The target is single-stranded DNA-binding protein.

Target sequence: MRTVNRHTLLGHVGNIIPLKNALKVNVATNREWQADGERKSATDWVQVTVLDKNQAKWIEENVGQGDLVYVEARISNSSYEKDGEQVYATDVIAQLFNLISKSRAHSQA

Starting antibody Fv, with VH and VL each numbered sequentially: VH: QVQLQQWGAGLLKPSETLSLTCAVYGGSISKGFWSWIRQPPGKGLEWIGEITSRGRTNYNPSLKSRVTMSVDTSKNQFSLKVSSVTAADTAVYFCARLFYFYKENDVWGKGTTVTVSS VL: QSVLTQPPSASGTPGQRVSISCSGSSSLPRDATVWWYQQLPGTAPKLLIFDDDDRPSGVPDRFSGSKSGTSASLAISGLRSEDEADYYCAAFDYHLDITVFGTGTKVTVL

Predicted starting complex, target first:
Amino acid sequence: MRTVNRHTLLGHVGNIIPLKNALKVNVATNREWQADGERKSATDWVQVTVLDKNQAKWIEENVGQGDLVYVEARISNSSYEKDGEQVYATDVIAQLFNLISKSRAHSQA
Amino acid sequence: QVQLQQWGAGLLKPSETLSLTCAVYGGSISKGFWSWIRQPPGKGLEWIGEITSRGRTNYNPSLKSRVTMSVDTSKNQFSLKVSSVTAADTAVYFCARLFYFYKENDVWGKGTTVTVSS
Amino acid sequence: QSVLTQPPSASGTPGQRVSISCSGSSSLPRDATVWWYQQLPGTAPKLLIFDDDDRPSGVPDRFSGSKSGTSASLAISGLRSEDEADYYCAAFDYHLDITVFGTGTKVTVL
Repeated sequence: MRTVNRHTLLGHVGNIIPLKNALKVNVATNREWQADGERKSATDWVQVTVLDKNQAKWIEENVGQGDLVYVEARISNSSYEKDGEQVYATDVIAQLFNLISKSRAHSQA
Repeated sequence: QVQLQQWGAGLLKPSETLSLTCAVYGGSISKGFWSWIRQPPGKGLEWIGEITSRGRTNYNPSLKSRVTMSVDTSKNQFSLKVSSVTAADTAVYFCARLFYFYKENDVWGKGTTVTVSS
Repeated sequence: QSVLTQPPSASGTPGQRVSISCSGSSSLPRDATVWWYQQLPGTAPKLLIFDDDDRPSGVPDRFSGSKSGTSASLAISGLRSEDEADYYCAAFDYHLDITVFGTGTKVTVL
């Protein structure tokens, strides 16, 4: 029986955090709505974990802060101990990571 | 080829501070994650911690309260201190540049035997 | 605490295949990649396998790695007397930003 676990993002890259054997990429998406005749907005941040070495290399070489990216990921819950306390995490593990457009700061051409 | 040479005092009394230094030859300390690993007699490998050339450290949580690592980029060296040693700290201590996610292969020092008198 | 558990020993006769398991504790991230070290007596460890199943240049293809879920395995085919050593798995815990070594397996060639 095939199952599906798919999280998708189209958003702007914040910081890119290289760890020894993983890459963490923070991606911002925006929400807008109307309330009381006013336009409201909020930004949601999702930390994407990149575990594939070839994908991580490509991201570090081609992707920068502010760039628009499309990500397909899977979501996995986990728990671990830190400082004697149980910590619960939701991991967003990249499967597809595509550059859609460079930010103006990185786009020269 | 990158090579590591390590040194430090090999015989300590309880409560003293262990101090080891590792020098990098044939390459720059500016690349990679520089680690210390220890191995008690007849036992397995225990990762102590790592440091980057900018001074960012990560330590084994079980040792974190007693461990300090440092880097001297002008000398191309990094160091380990373990405070308040006991007989349980008796081990061979290795410095290494461990495998770093598609960028660098492992390089290990030859090890330094440290004995803490009981 | 993050732990990688290995059998304390494994043995075989020359030419046989020996497999070594490596099982991660529930606190280790399930998707952490695994690598393997060989440690000959009196020497520093040597990298055998990285990224679960990749071999560095110069490592014979009779050494192979695999991973399924939280369990990893190192296989040594065509066992030789020079393979008598201690073997360690390792993984990177990307929640805690630490490296974890396995408990180690002594391989004996009979």

All structures and effects on binding described here are computed predictions, and none has been measured by experiment.

The first variant makes the replacement VL F92->Y in CDR-L3, where the phenylalanine rests against target L19, K20 and N21. For this replacement, predicted binding is lower, and the starting design remains the baseline. The variant cannot be placed reliably on the target, so there are no contacts to explain the cost of the added hydroxyl.

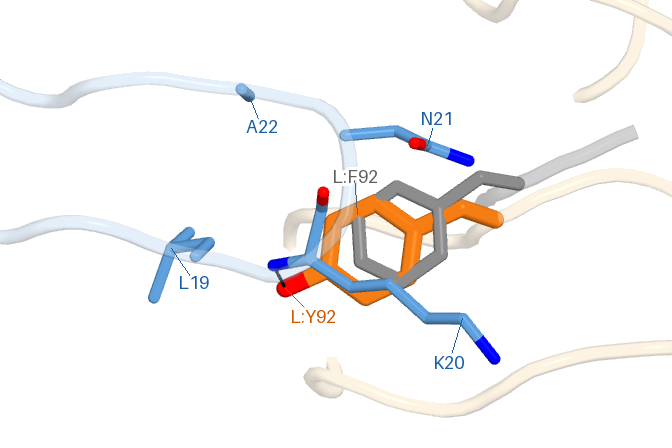
VL F92->Y beside target L19, K20, N21 and A22, with the old side chain in gray, the new one in orange and target residues in blue. In every panel, a dashed line is a polar contact in that particular model; the text follows the consensus of the predictions, so the two can differ.

VL T99->D changes a CDR-L3 threonine that hydrogen-bonds to target K20. The thing to know about this replacement is that it greatly strengthens the predicted interaction, and it enters the baseline. The aspartate lies against K20 and forms a salt bridge with it, so pairing the lysine's positive charge is the likely source of the gain. Elsewhere, VL S26 and R30 gain hydrogen bonds to the target, the backbone bond of VH F101 moves from target K20 to N21, and VL W35 loses contact with N21.

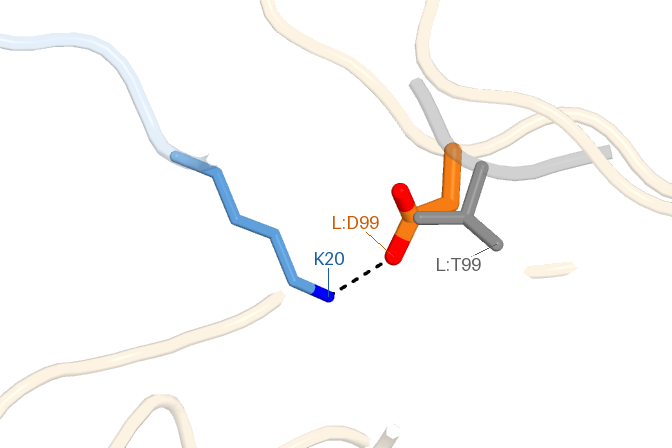
VL T99->D beside target K20.

VL D99->E lengthens the side chain in that salt bridge by a methylene group. The computed verdict is destabilizing for binding, and the aspartate stays. Glutamate still touches target K20 and pairs with its charge, so the contacts do not explain the loss. The longer, more flexible chain may cost more to hold in place.

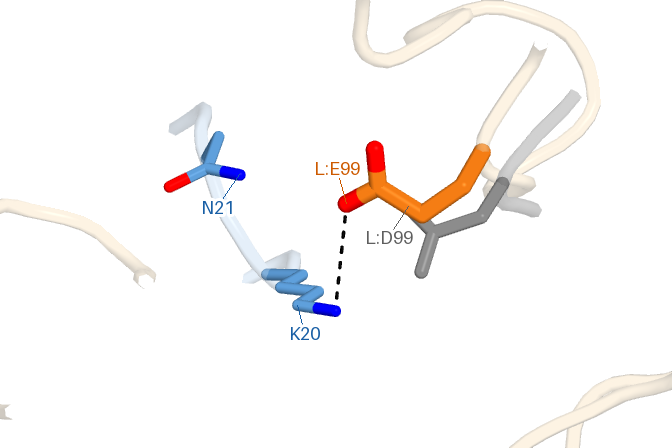
VL D99->E with target K20 and N21.

The next variant combines VH T57->I, at a CDR-H2 position without lasting target contact, and VL F92->Y, at the ring lying against target L19, K20 and N21. Applied to this baseline, the pair is predicted to benefit binding, and both are carried forward. VL Y92 touches K20 and N21 and hydrogen-bonds to the K20 backbone, while VH I57 remains unengaged. VH E50 and VL D97 also gain contacts with K20, and VL S27 bonds to the backbone of target S79. The tyrosine was unfavorable alone in the starting design, so its effect may depend on VL D99 or VH I57, and neither new replacement can be credited separately.

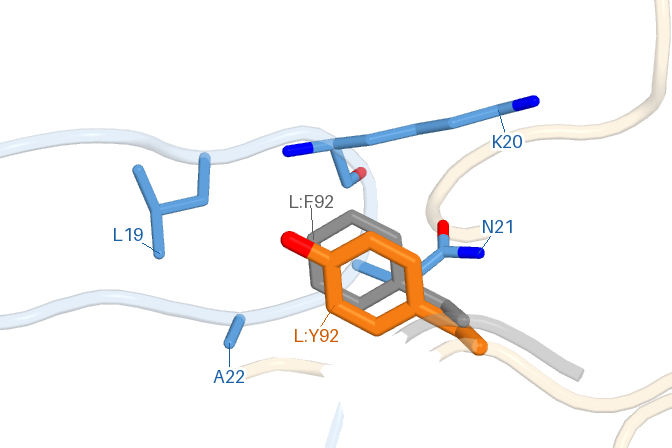
VL F92->Y with target L19, K20, N21 and A22.

In CDR-H3, VH Y102->W is paired with VH E104->D. The tyrosine leans on target K57 and hydrogen-bonds to its backbone, whereas the glutamate has no regular partner. For this pair, modelled binding is lower, and the baseline stands. Tryptophan still touches K57 but lacks the hydrogen bond, and VL S27 loses its bond to target S79. The missing tyrosine hydroxyl is a plausible cause, though the shorter acid may contribute.

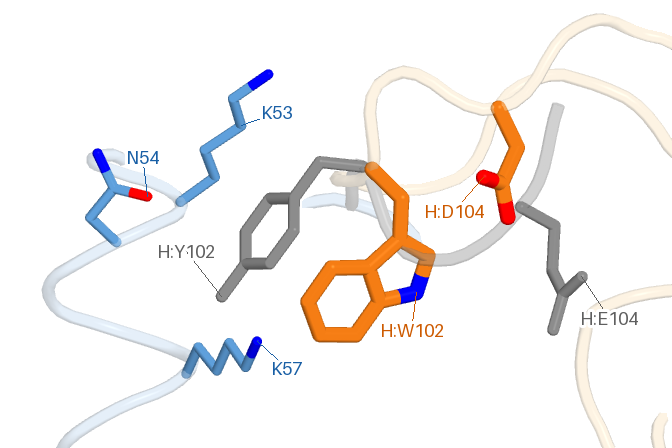
VH Y102->W and E104->D with target K53, N54 and K57.

Another variant joins VH Y102->W, at the same contact with target K57, to VL R30->A, which removes a CDR-L1 arginine bonded to the backbone of target N77. Together they weaken the predicted interaction and are not kept. The tryptophan now spreads over target P18, L23, A56, K57 and E60 and bonds to the L19 backbone, while VH E104 gains salt bridges to K53 and K57. However, the hydrogen bonds to the backbones of K57, N77 and S79 disappear, and the broader contact apparently fails to repay their loss.

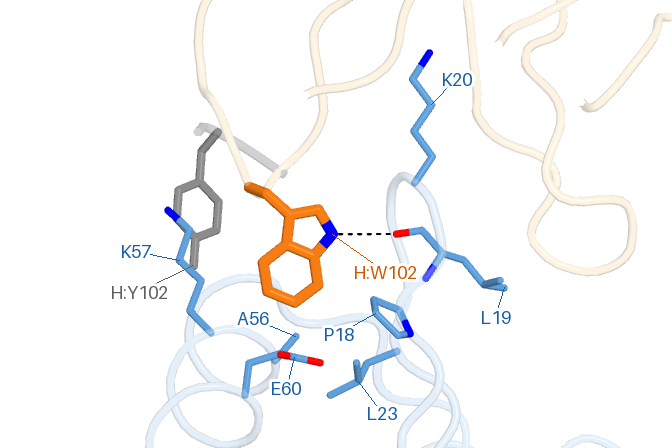
VH Y102->W, with the old binder laid onto the new pose, among target P18, L19, K20, L23, A56, K57 and E60.

VL D31->H and VL D51->A replace a CDR-L1 aspartate that grazes target L51 and a CDR-L2 aspartate that forms a salt bridge with target K53. The prediction for this variant is destabilized binding, so the baseline is retained. The histidine only brushes target N21 and R74, and the alanine holds K53 through a backbone hydrogen bond alone. Losing the charge pair probably matters, but it is not tested alone, and VH F101 and Y102 also lose hydrogen bonds.

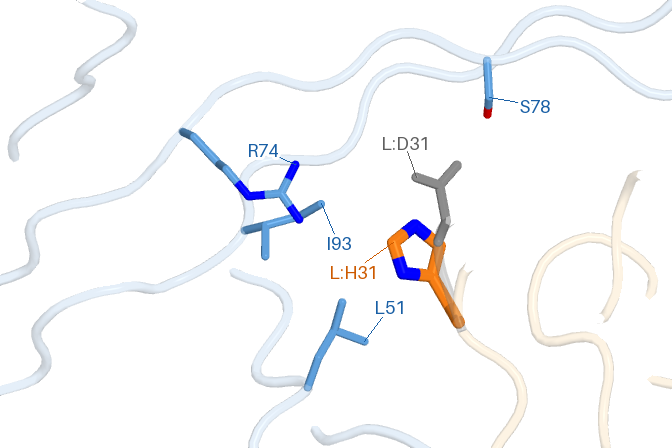
VL D31->H with target L51, R74, S78 and I93.

VL Y92->L exchanges the tyrosine that touches target K20 and N21, and bonds to the K20 backbone, for a branched aliphatic residue. Applied to this binder, it is predicted to be detrimental, and tyrosine stays. Leucine touches target L19, N21 and A22, but its side chain cannot form a hydrogen bond. K20 also loses its contact with VH F33 and its salt bridge with VH E50, which suggests that the tyrosine helps organize the site around this lysine.

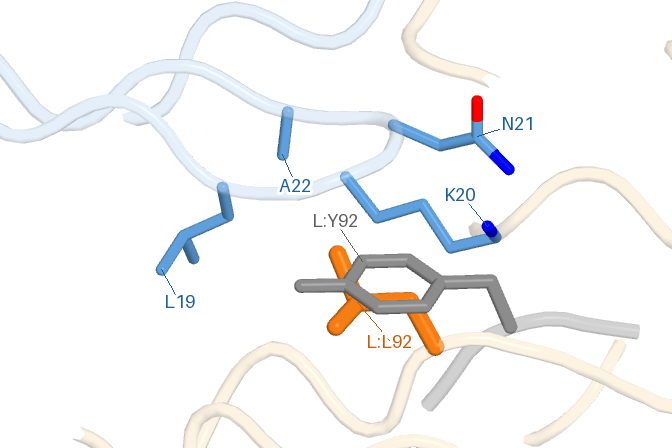
VL Y92->L with target L19, K20, N21 and A22.

VL Y94->A removes a CDR-L3 ring that lies across target T49, L51 and D91 and hydrogen-bonds to D91. For this replacement, predicted binding is far lower, and it is discarded. No dependable bound arrangement emerges. A methyl group can supply neither the ring's broad surface nor its hydroxyl, so the tyrosine is probably an anchor.

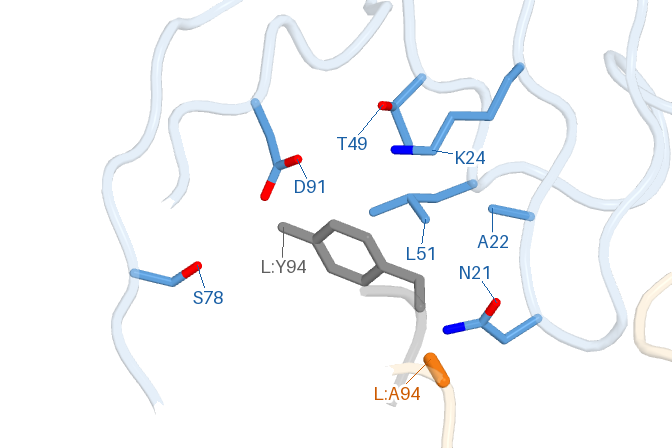
VL Y94->A with target N21, A22, K24, T49, L51, S78 and D91.

VH F99->P alters a CDR-H3 residue in only glancing contact with target K20 and N21. The point to note is that it leaves the predicted interaction about the same, and the baseline is unchanged. Proline skims the same residues, suggesting that this aromatic ring contributes little and that the loop tolerates a more constrained backbone here.

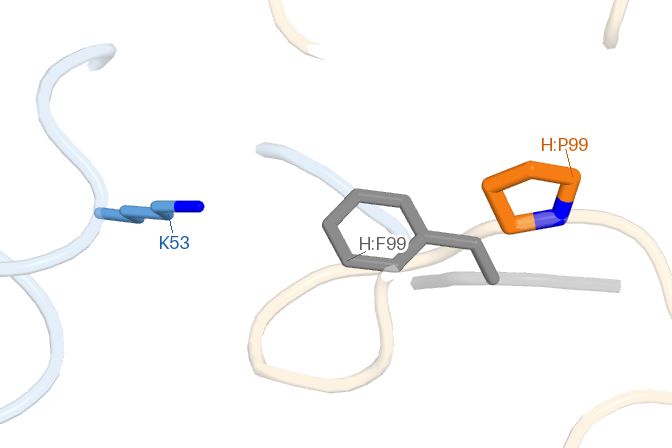
VH F99->P with target K53.

VL D93->V puts a hydrophobic side chain in place of a CDR-L3 acid that just reaches target Y80. The computed verdict is neutral for binding, and the replacement is not adopted. Valine makes equally slight contact, which probably explains the tolerance. A new salt bridge between VH E104 and target K53 brings no evident net gain.

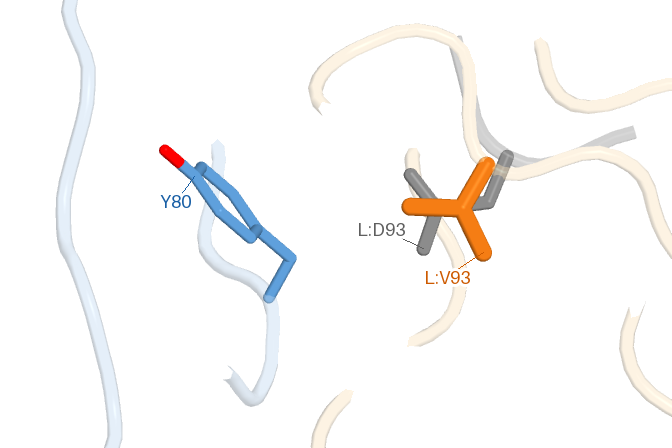
VL D93->V beside target Y80.

VH F101->N is combined with VL Y92->L. The CDR-H3 phenylalanine sits against target N21, A22, K53 and A56, with its backbone bonded to N21, while the tyrosine engages K20 and N21. Applied together, the replacements are predicted to be highly detrimental, and neither is kept. Asparagine merely grazes target K57, leucine touches only L19, and VH E50 and Y100 lose their packing against K20. The loss is larger than with the leucine alone, which points to an important packing role for the VH F101 ring.

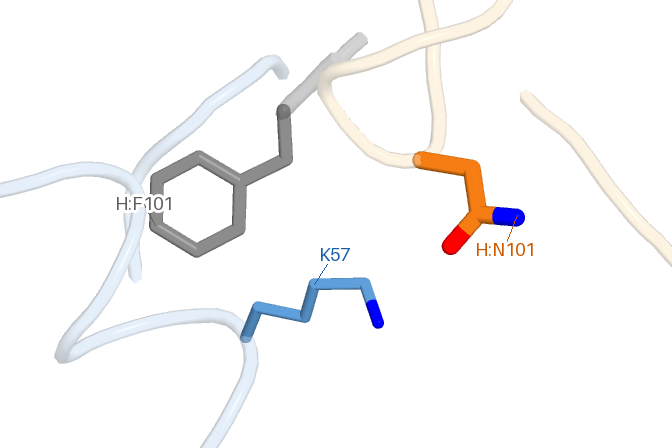
VH F101->N near target K57, with the old binder laid onto the new pose.

VL S26->L enlarges a CDR-L1 serine that lightly touches target S79. For this replacement, expected binding is steady, and serine remains in the baseline. Leucine settles against target S78, S79 and Y88, and its backbone bonds to S79. These added contacts yield no clear advantage, perhaps because they lie at the edge of the interface.

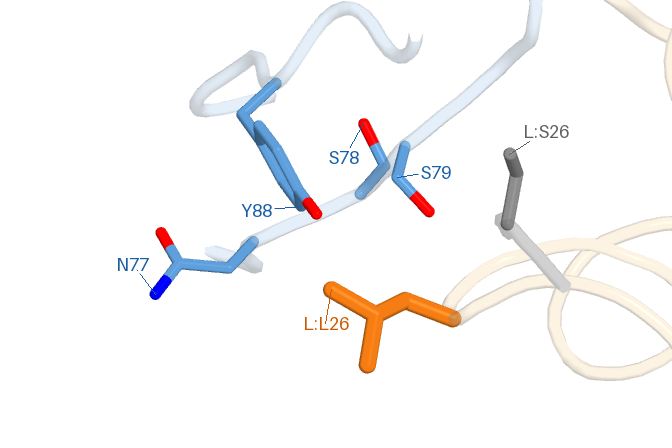
VL S26->L with target N77, S78, S79 and Y88, the old binder laid onto the new pose.

VL D51->E extends the acid that pairs with target K53. The thing to know here is that the modelled interaction is essentially unchanged, so aspartate is retained. Glutamate preserves the packing and the salt bridge, while VH R56 gains a bond to the backbone of target P18 and VL D31 meets target I93. This position seems less sensitive to the length of its acid than VL 99.

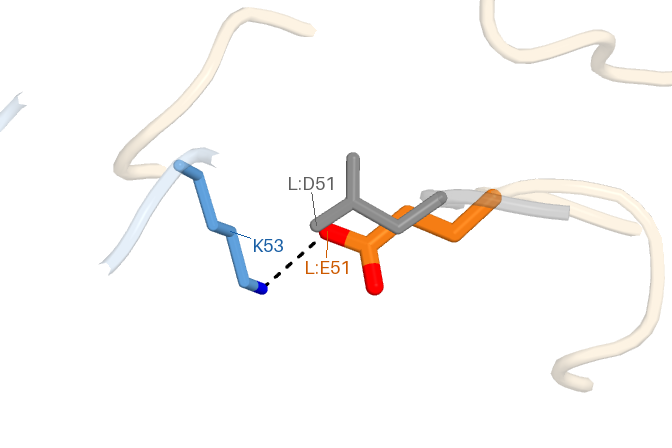
VL D51->E beside target K53.

VL S26->N and VL D31->F change CDR-L1 residues in faint contact with target S79 and L51, respectively. The variant is computed to destabilize binding and is set aside. Asparagine still only grazes S79, phenylalanine finds no lasting partner, and VL R30 loses its bond to the backbone of target N77. A disturbance of the loop could account for this, though either replacement might be responsible.

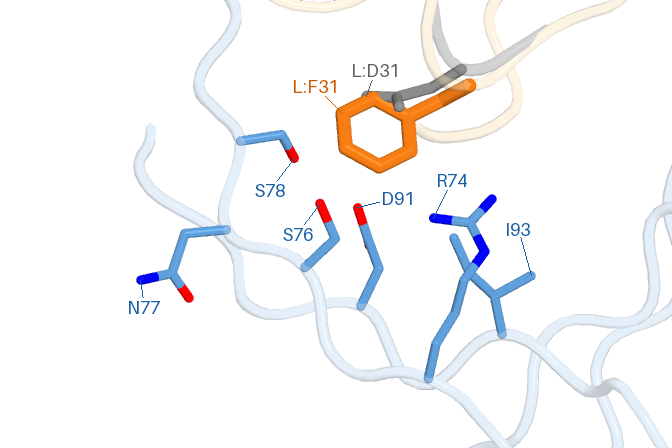
VL D31->F with target R74, S76, N77, S78, D91 and I93.

VH F101->W and VL D99->W put tryptophans in place of the ring against target N21, A22, K53 and A56 and the acid paired with target K20. Applied to this binder, they are predicted to be severely detrimental, and the baseline holds. The bound arrangement is too uncertain to assign contacts. Tryptophan cannot form the salt bridge, and its bulk may crowd either site, but these effects cannot be separated.

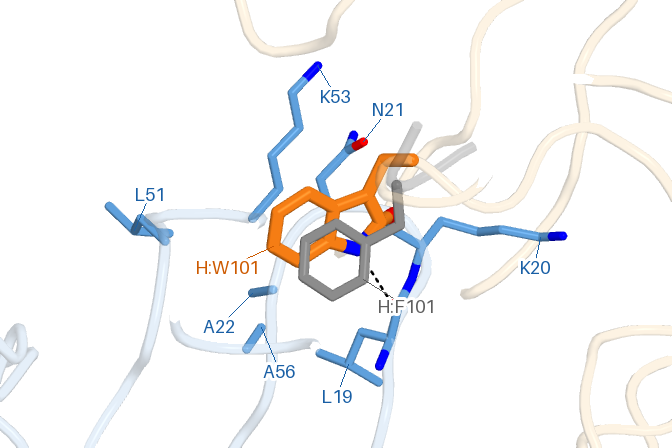
VH F101->W with target L19, K20, N21, A22, L51, K53 and A56.

VH F33->N replaces a CDR-H1 ring resting on target K20, and VL S27->N replaces a CDR-L1 serine bonded to the backbone of target S79. For this pair, predicted binding is lower, and neither is carried forward. VH N33 still touches K20, while VL N27 meets target S78 without the former hydrogen bond, and VL R30 loses its bond to target N77. Both the lost bonds and reduced hydrophobic cover for the lysine are plausible causes.

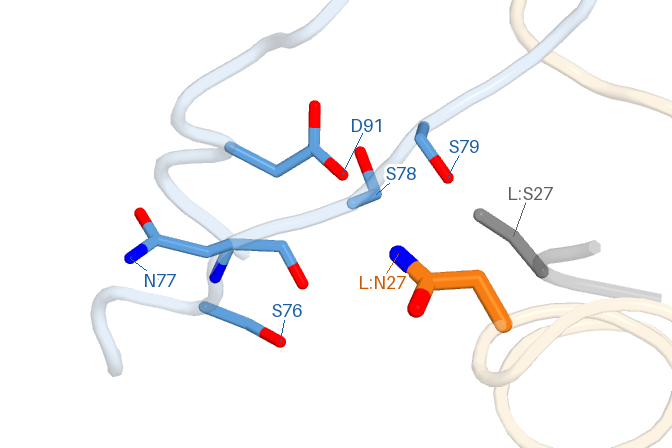
VL S27->N with target S76, N77, S78, S79 and D91.

The best design overall carries VH T57->I, VL F92->Y and VL T99->D. It is predicted to bind far better than the starting design, with moderate confidence in the modelled interface.

Final sequence: VH: QVQLQQWGAGLLKPSETLSLTCAVYGGSISKGFWSWIRQPPGKGLEWIGEITSRGRINYNPSLKSRVTMSVDTSKNQFSLKVSSVTAADTAVYFCARLFYFYKENDVWGKGTTVTVSS VL: QSVLTQPPSASGTPGQRVSISCSGSSSLPRDATVWWYQQLPGTAPKLLIFDDDDRPSGVPDRFSGSKSGTSASLAISGLRSEDEADYYCAAYDYHLDIDVFGTGTKVTVL

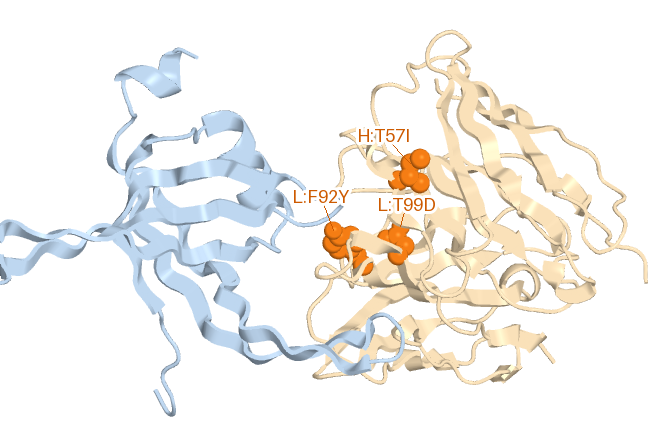
The whole final complex, with the target in pale blue, the binder in pale orange and side chains that differ from the start as orange spheres.

The predictions favor a binder that surrounds target K20 with complementary chemistry. The clearest preference is a short acid at VL 99, where aspartate outperforms both threonine and glutamate. VH E50 adds another salt bridge, VH F33 and Y100 lay aromatic surfaces against the lysine, and VL Y92 and D97 bond to its backbone. Tyrosine at VL 92 is preferred to leucine, but improves on phenylalanine only as part of the design containing VL D99 and VH I57.

Beyond that lysine, the predictions favor tyrosine at VL 94 against target T49, L51 and D91 and, on evidence from paired replacements, phenylalanine at VH 101. Either acid serves at VL 51 opposite target K53. More tentatively, they favor keeping the hydrogen bonds from VH Y102, VL S27 and VL R30 to the target backbone. The changes to avoid are those that strip the anchoring rings, remove the acids facing lysines or trade hydrogen bonds for bulk. The replacements tried singly at VH 99, VL 93 and VL 26 are tolerated, but offer no predicted gain even when they add contact.